# Nanobody substitutions against the lactococcin A immunity protein

The target is the lactococcin A immunity protein of Ligilactobacillus acidipiscis.

Target sequence: MKRNKAAEDIAKDINSLLQDAITEDERTLLIAAKRRLDKKEYLPKIVGGLKGDLTPLATGRKLSPQVSKFYLKLLNSKYSDKGLGRGLFAVWGNSF

Starting nanobody, numbered sequentially along the chain: EVQLVESGGGLVQAGGSLRLSCVASGITDGLDRMAWYRQPPGNERDWVATIYEDDTYYADSVKGRFTVSRDNAKNTLYLQMNSLEPEDTATYYCWDNKRKIWGQGTLVTVSS

Co-folded model of the target and the binder:
């Protein structure tokens, strides 16, 4: 199964954020997501997990500006079930 | 009580090498989520390298020159620094992400 443009876009964002001035907690969570992407794990699960990991930092107002922007991108519809519709033509969907 | 103590800093000429150590006392479950940061004089702390389980990650500015590693039997995190440049001058800190603690730092000065 090939990774689609959504997986590539998320990986590119994470690689850029890892080179930016982000907090230690943010860095560890992004590294965990990058490891899953590099292992080609199911993309909707990766996105859902990353959103879940970042939410406590968001509610605690502990997100750096650049990670906050990334977090809001993940919440918006492009990475939802509809945005990943057929998934990678592989059943991934928005499986919360 | 958990403490991190860095050592191995000093004065070195550009092009030289140093190996930093961070001894973690009071840790019994391994050094699986550890990092090195550095603070140049008058600046904020910058990320240098992270060890996360069996994988390592580096800032672009140190890739190919620095290597992070650990020895769990000695509860010690290492940073091997090669091809040092004056821009590497900073106080280097060990960070334990699981426990949210910093070491006291060790000063590295790279002369031109």
């Amino acid at each position: 199964m090939k990774r689609n443009k959504a997986a590539e876009d998320i990986a590119k964002d994470i690689n850029s954020l890892l080179q930016d001035a982000i907090t230690e907690d943010e860095r560890t969570l992004l590294i965990a997501a990058k490891r899953r992407l590099d292992k080609k794990e199911y993309l909707p699960k990766i996105v859902g997990g990353l959103k879940g990991d970042l939410t406590p930092l968001a509610t605690g107002r502990k997100l750096s500006p650049q990670v906050s922007k990334f977090y809001l991108k993940l919440l918006n519809s492009k990475y939802s079930d509809k945005g990943l519709g057929r998934g990678l033509f592989a059943v991934w969907g928005n499986s919360f | 009580e958990v403490q991190l103590v860095e050592s191995g800093g000093g004065l070195v000429q550009a092009g030289g090498s140093l190996r930093l150590s961070c001894v973690a006392s009071g840790i019994t479950d391994g050094l699986d989520r550890m990092a090195w940061y550095r603070q140049p004089p008058g600046n904020e702390r910058d990320w240098v390298a992270t060890i996360y389980e069996d994988d390592t990650y580096y800032a672009d500015s140190v890739k190919g020159r620095f290597t992070v590693s650990r020895d769990n039997a000695k509860n010690t995190l290492y940073l091997q620094m090669n091809s040092l440049e004056p821009e590497d001058t900073a106080t280097y800190y060990c960070w334990d992400n699981k426990r949210k603690i910093w070491g006291q730092g060790t000063l590295v000065t790279v002369s031109s």

All structures and binding effects described here are computed predictions, not experimental measurements.

## The CDR loops and the target's helical face

The D29S/R33Q variant ranks lower than the starting design, which remains the parent. Neither CDR1 residue holds a stable contact beforehand, and afterwards Gln33 only grazes target Thr28. Elsewhere the binder adds contacts with target Gln19 and Glu24, but its Thr50 separates from target Ile31 and its Tyr57 from target Lys34. This loss of CDR2 packing may account for the decline.

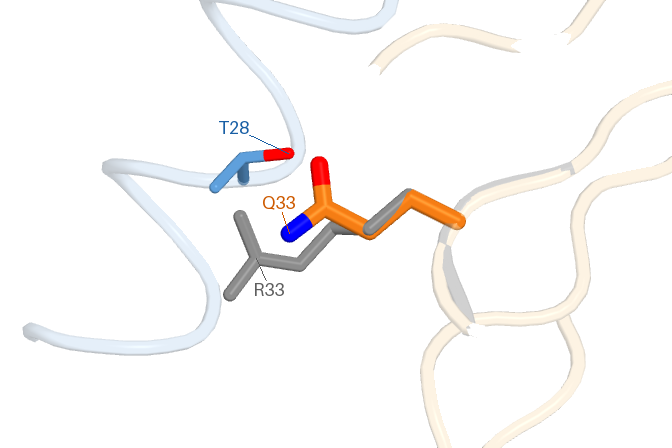
R33Q beside target Thr28, with the old binder laid onto the new pose; the old side chain is gray, the new one orange and the target blue. Throughout, dashed lines are the polar contacts of just the one model drawn; only those that persist from model to model count as bonds in the text.

With R33Y/M34L/Y52V/N97K, predicted affinity falls sharply, and the variant cannot be placed reliably on the target. In the parent, Tyr52 of CDR2 lies against target Thr28, Ile31, Ala32 and Arg35, while Asn97 of CDR3 hydrogen-bonds to Thr28. Valine probably cannot cover the same surface as the ring, although any of the four substitutions could contribute.

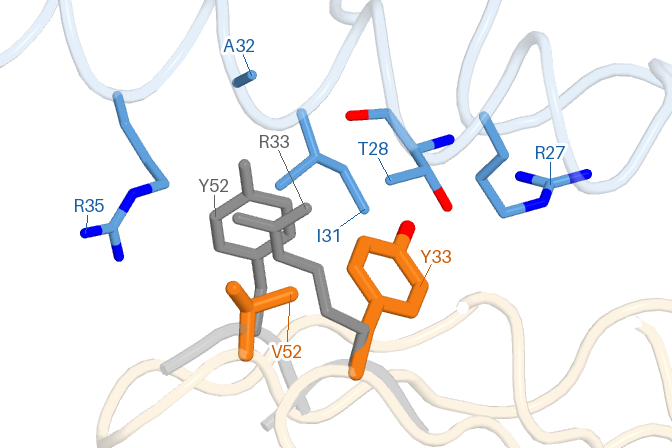
Y52V and R33Y near target Thr28, Ile31, Ala32 and Arg35, overlaid on the parent's pose.

D29S/L31M/A59F/W95Y is predicted to be helpful and becomes the parent. In CDR2, Phe59 rests against target Gln19, which alanine hardly reached. In CDR3, Tyr95 preserves the tryptophan's contact with target Glu24. The CDR1 positions 29 and 31 still make no lasting contact, and binder Asn97 loses its hydrogen bond to target Thr28. The added packing at Gln19 is a plausible benefit, but it is not tested alone.

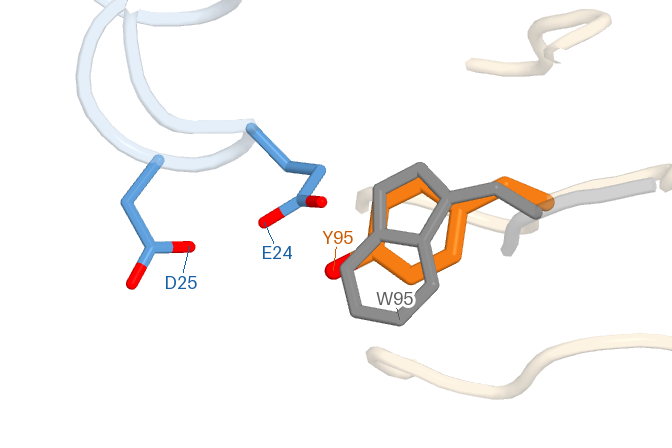
W95Y beside target Glu24 and Asp25.

## CDR2 and CDR3 along the target's Gln19 to Lys34

The modelled interface deteriorates markedly with T50L/Y58G, both in CDR2. Leu50 keeps the threonine's contact with target Ile31 and also reaches Arg27. Gly58, however, loses the backbone hydrogen bond that Tyr58 made to target Gln19. Glycine may leave this strand too flexible, or leucine may crowd the interface. New contacts from binder Tyr52 and Asn97 to target Thr28 do not compensate.

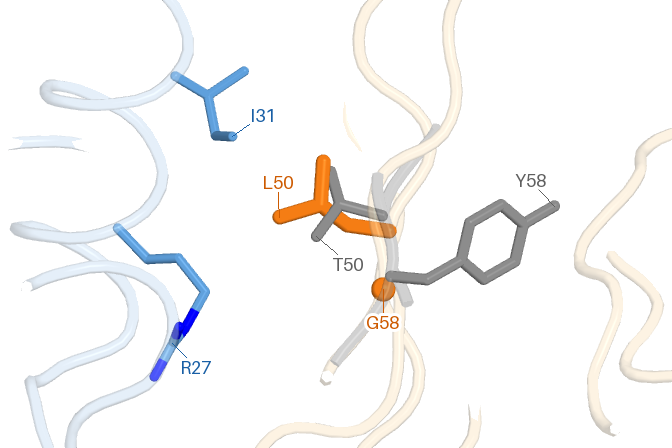
T50L and Y58G with target Arg27 and Ile31.

N97G/K100Y ranks far lower than the parent. Both substitutions weaken the hold of CDR3: Gly97 no longer reaches target Thr28, and Tyr100 merely brushes target Asp25, with which the lysine formed a salt bridge. An uncharged ring is probably a poor replacement for a cation beside this carboxylate.

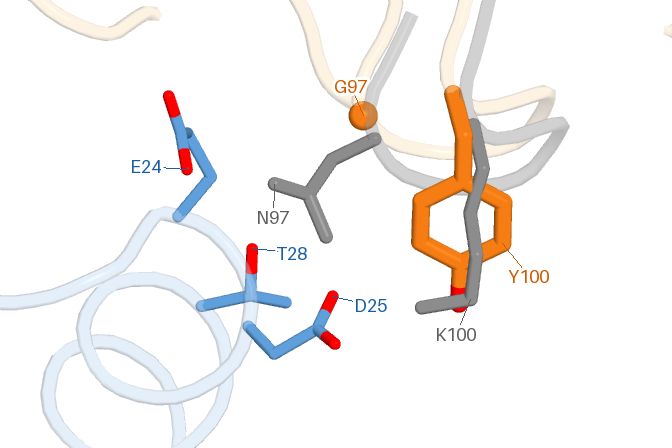
N97G and K100Y near target Glu24, Asp25 and Thr28.

Y57S/Y95W is predicted to be very harmful, and no dependable complex emerges. The parent's Tyr57, in CDR2, lies across target Ile31 and Lys34, a surface that serine is too short to cover. Because Trp95 already sat against target Glu24 in the starting design, Y57S is the likelier cause.

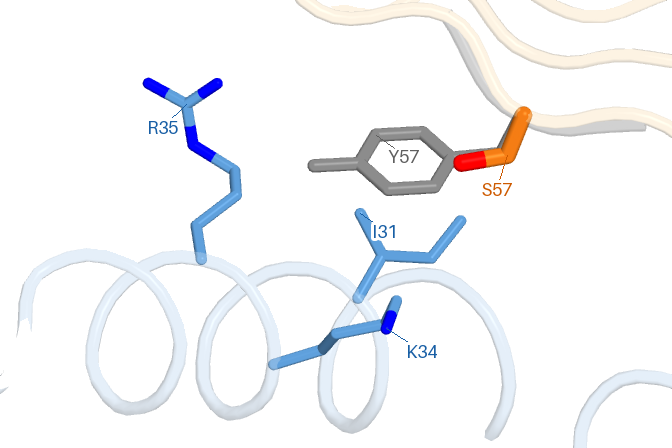
Y57S near target Ile31, Lys34 and Arg35, overlaid on the parent's pose.

Predicted affinity falls steeply for Y57A/Y58G/Y95R/N97V, whose position on the target is uncertain. The variant alters the binder residues that meet target Ile31 and Lys34, Gln19, Glu24 and Thr28, respectively. Arginine could in principle pair with Glu24, but any such benefit is hidden in a variant that removes three aromatic rings.

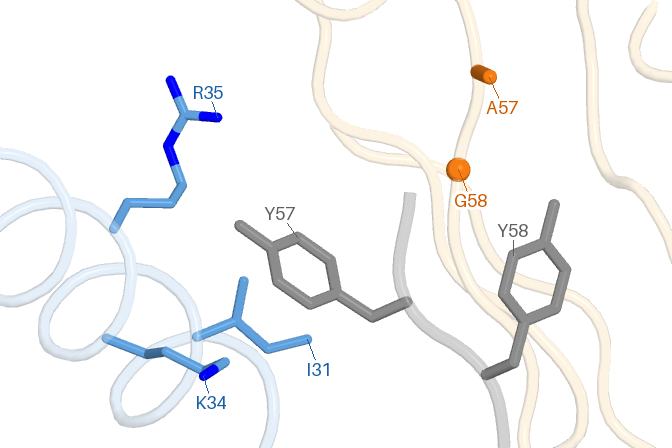
Y57A and Y58G near target Ile31, Lys34 and Arg35, overlaid on the parent's pose.

The T50L/Y58L/F59D/Y95M variant ranks far lower and has no trustworthy binding mode. It replaces the parent's Thr50 beside target Ile31, Tyr58 and Phe59 at target Gln19, and Tyr95 at target Glu24. Flexible aliphatic chains and a small acid may be poor substitutes for flat rings, though their separate effects are unknown.

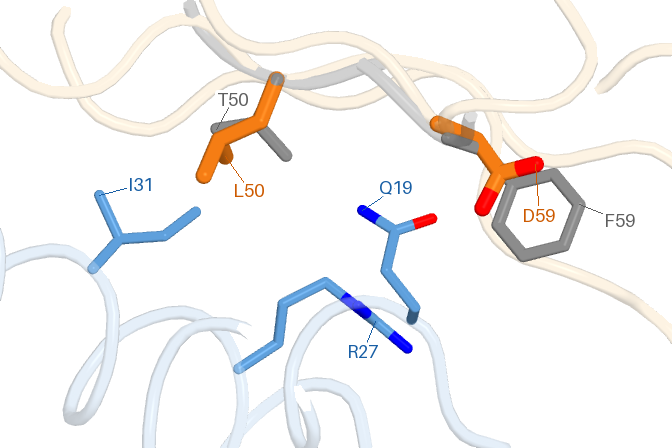
T50L and F59D near target Gln19, Arg27 and Ile31, overlaid on the parent's pose.

With Y58N/Y95D, the modelled interface deteriorates severely. Asn58 retains the backbone hydrogen bond to target Gln19, but Asp95 puts a negative charge next to target Glu24, where the tyrosine ring had rested. Repulsion is a likely cost, and new hydrogen bonds from binder Asn97 to target Asp25 and Thr28 do not offset the loss. Removing the Tyr58 ring may also matter.

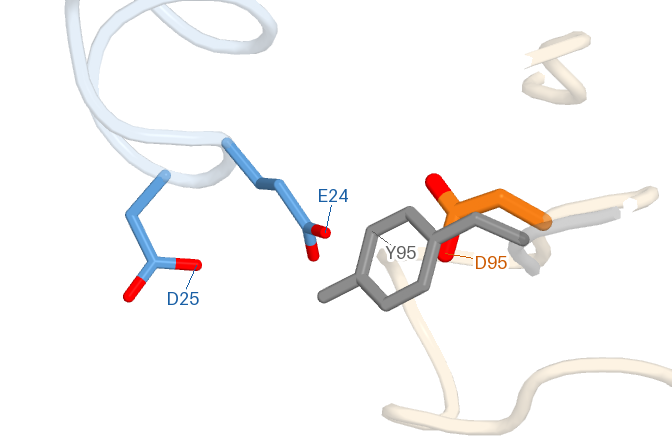
Y95D beside target Glu24 and Asp25.

## The charged ends of the site

Y57S/K100R is predicted to be strongly harmful, leaving the binder's placement unresolved. Arginine preserves the charge with which binder Lys100 paired with target Asp25, whereas serine removes the ring that covered target Ile31 and Lys34. Y57S has now fared badly alongside two different conservative substitutions, which points to a need for Tyr57.

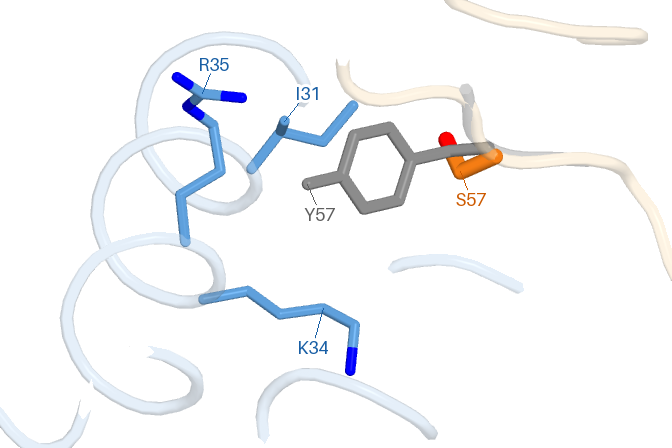
Y57S with target Ile31, Lys34 and Arg35, overlaid on the parent's pose.

For D54N/D55N/Y57M/K100R, predicted affinity falls a long way and no credible complex forms. In the parent's CDR2, Asp54 only skims target Arg35, but Asp55 forms a salt bridge with it that neutral asparagine cannot reproduce. The variant also replaces the ring at target Ile31 and the lysine at target Asp25, so it does not show whether methionine alone could stand in for Tyr57.

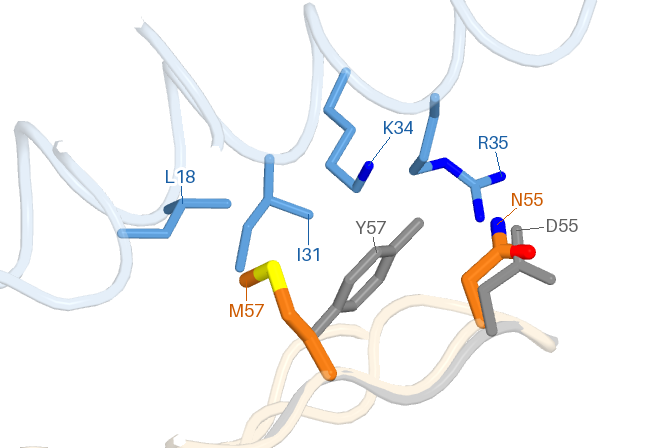
Y57M and D55N near target Leu18, Ile31, Lys34 and Arg35, overlaid on the parent's pose.

D55R/N97K ranks far below the parent and does not settle into a reliable orientation. Arg55 reverses the charge of the binder's partner for target Arg35, presumably turning attraction into repulsion. Lys97 introduces a long, charged chain where asparagine fitted against target Thr28. Either could be costly.

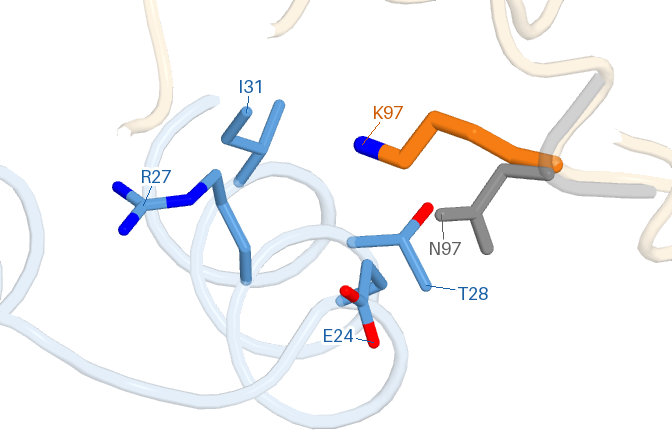
N97K near target Glu24, Arg27, Thr28 and Ile31, overlaid on the parent's pose.

## Around the target's Thr28 and Arg35

M31L/R33M/F59A/N97D is predicted to be highly harmful, with no convincing model of the complex. Leu31 and Ala59 restore starting residues, the latter giving up the ring at target Gln19. The other substitutions replace Arg33, which grazes target Thr28, and Asn97, which rests on it. Losing a positive charge and adding a negative one near target Glu24 and Asp25 may be unfavorable.

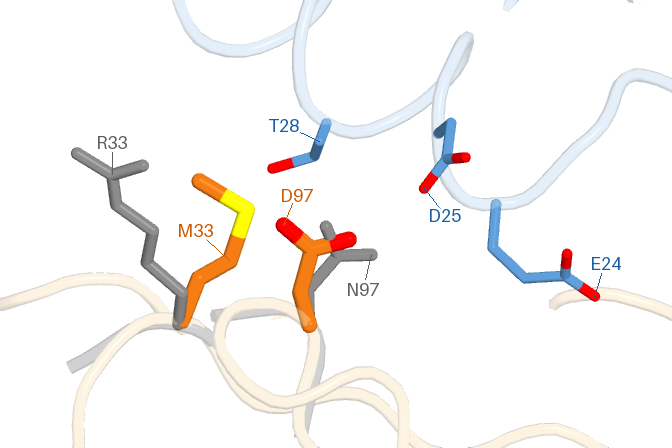
N97D and R33M near target Glu24, Asp25 and Thr28, overlaid on the parent's pose.

The modelled interface improves with M34L/N97A, and both substitutions are carried forward. Ala97 maintains the contact with target Thr28, suggesting that a methyl group suffices there. Leu34 in CDR1, like the methionine, makes no stable target contact. Elsewhere, binder Asp55 lies against target Arg35 and gains a salt bridge to Lys39, while framework Trp47 takes over from Tyr52 at target Ile31. A subtle reseating of the binder may underlie the gain.

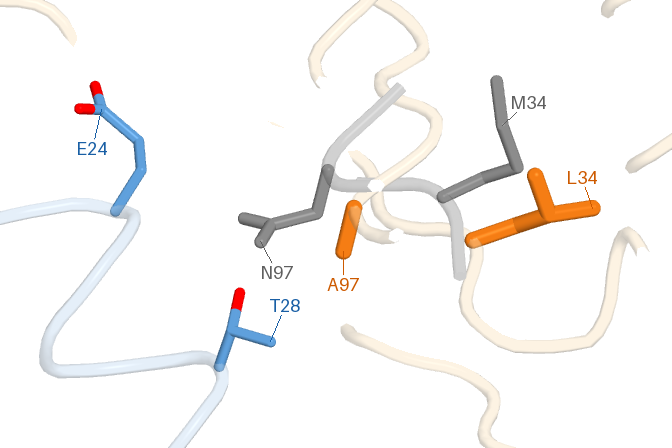
N97A and M34L with target Glu24 and Thr28.

Predicted affinity rises with R33Q/E53K, which becomes the parent. Where Arg33 only brushed target Thr28 and Ala32, Gln33 hydrogen-bonds to the Thr28 backbone and nestles against Thr28 and Ile31. Binder Tyr52 regains Ile31 as Trp47 releases it. In CDR2, Lys53 still lies along target Arg35 but exchanges a salt bridge for a nearby like charge, which does not explain an improvement. The glutamine's contacts offer a better explanation, yet R33Q ranked lower when paired with D29S in the starting design, so its value probably depends on its surroundings.

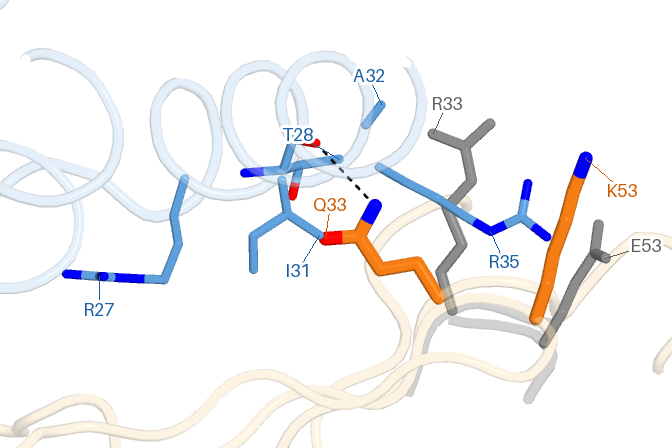
R33Q and E53K among target Arg27, Thr28, Ile31, Ala32 and Arg35.

## The aromatic side chains

The Y57H/Y58V variant ranks much lower, and its binding mode is undefined. Histidine offers a smaller, more polar ring than the tyrosine spanning target Ile31 and Lys34. Valine keeps the backbone groups that could bond to target Gln19, but may alter the local conformation. Neither effect is isolated.

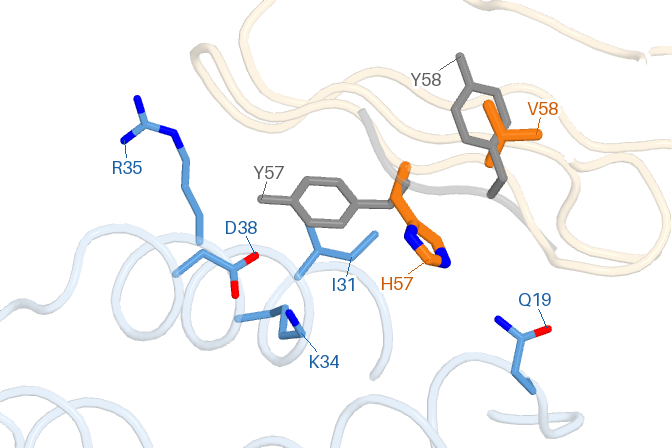
Y57H and Y58V near target Gln19, Ile31, Lys34, Arg35 and Asp38, overlaid on the parent's pose.

F59A/Y95W is predicted to be harmless, ranking about level with the parent, which is retained. Ala59 has only a glancing contact with target Gln19. Trp95 keeps target Glu24 and extends to Thr28, and binder Lys100 adds packing against target Asp25. These changes may cancel, or both positions may simply tolerate either residue.

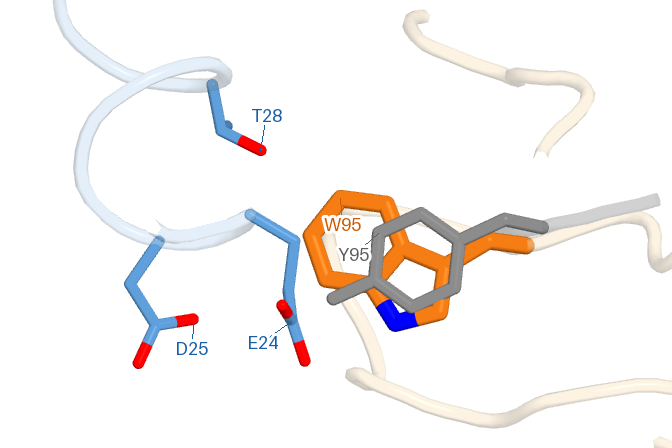
Y95W beside target Glu24, Asp25 and Thr28.

The modelled interface deteriorates drastically with Y52F/D55N, to the point that the binder cannot be positioned with confidence. Phe52 keeps the ring that lay against target Ile31, Ala32 and Arg35, losing only its hydroxyl. Asn55 removes the charge that paired with target Arg35 and Lys39. The charge is the likelier loss, consistent with the other variants at position 55, although the hydroxyl may contribute.

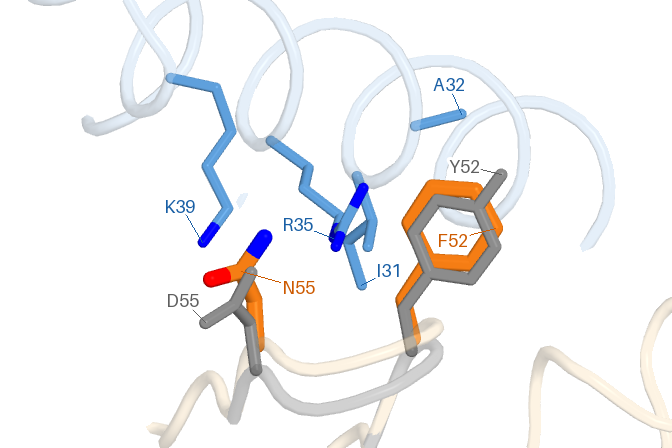
Y52F and D55N near target Ile31, Ala32, Arg35 and Lys39, overlaid on the parent's pose.

Q33Y/K53E/F59A/Y95W ranks far lower and is not kept. Tyr33 reproduces the glutamine's contacts with target Thr28 and Ile31, and Glu53 restores a salt bridge to target Arg35 but no longer lies along it. Ala59 again skims target Gln19, and Trp95 stays against Glu24. Since F59A/Y95W was harmless in this parent, Q33Y, K53E or their combination with that pair is implicated. The contacts do not explain so large a drop.

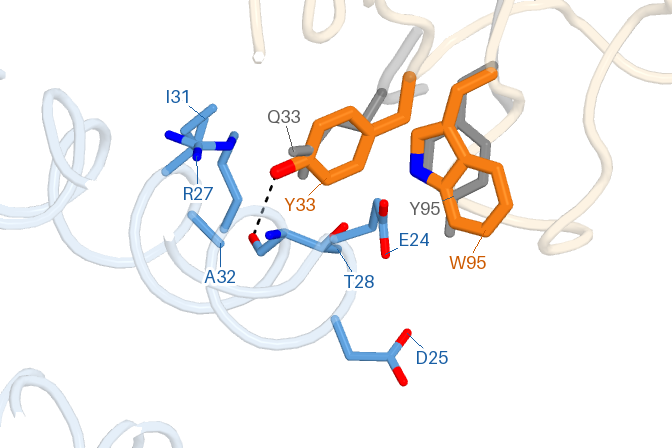
Q33Y and Y95W near target Glu24, Asp25, Arg27, Thr28, Ile31 and Ala32.

## What the target asks of a binder

The best design carries D29S/L31M/R33Q/M34L/E53K/A59F/W95Y/N97A. It ranks far higher than the starting nanobody, and its interface is predicted with confidence.

Final sequence: EVQLVESGGGLVQAGGSLRLSCVASGITSGMDQLAWYRQPPGNERDWVATIYKDDTYYFDSVKGRFTVSRDNAKNTLYLQMNSLEPEDTATYYCYDAKRKIWGQGTLVTVSS

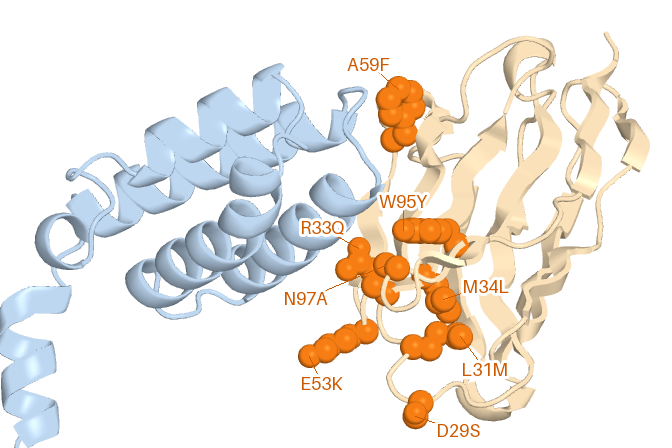
The final complex, with the target pale blue, the binder pale orange and side chains that differ from the start as orange spheres.

The predictions favor aromatic cover over the target's helical face, flanked by complementary charges. Binder Tyr52 and Tyr57 cover target Ile31, Ala32, Lys34 and Arg35, with Thr50 also against Ile31. On one side, binder Asp55 pairs with target Arg35 and Lys39. On the other, binder Lys100 pairs with target Asp25, and tyrosine or tryptophan at position 95 rests on target Glu24, alongside framework Tyr37 and Trp102.

At target Thr28, the best-ranked combination is a compact Ala97 with Gln33, which bonds to the target backbone. Target Gln19 takes backbone hydrogen bonds from binder Tyr58 and Asp60, while a ring at position 59 appears optional. Lysine is accommodated at position 53 despite the neighboring target Arg35.

The predictions argue against neutralizing or reversing binder Asp55, placing an acid near target Glu24, putting a charged residue at position 97, or replacing binder Tyr52, Tyr57 or Tyr58. Because every variant combines substitutions, these preferences are inferred from recurring patterns and remain uncertain for any single position.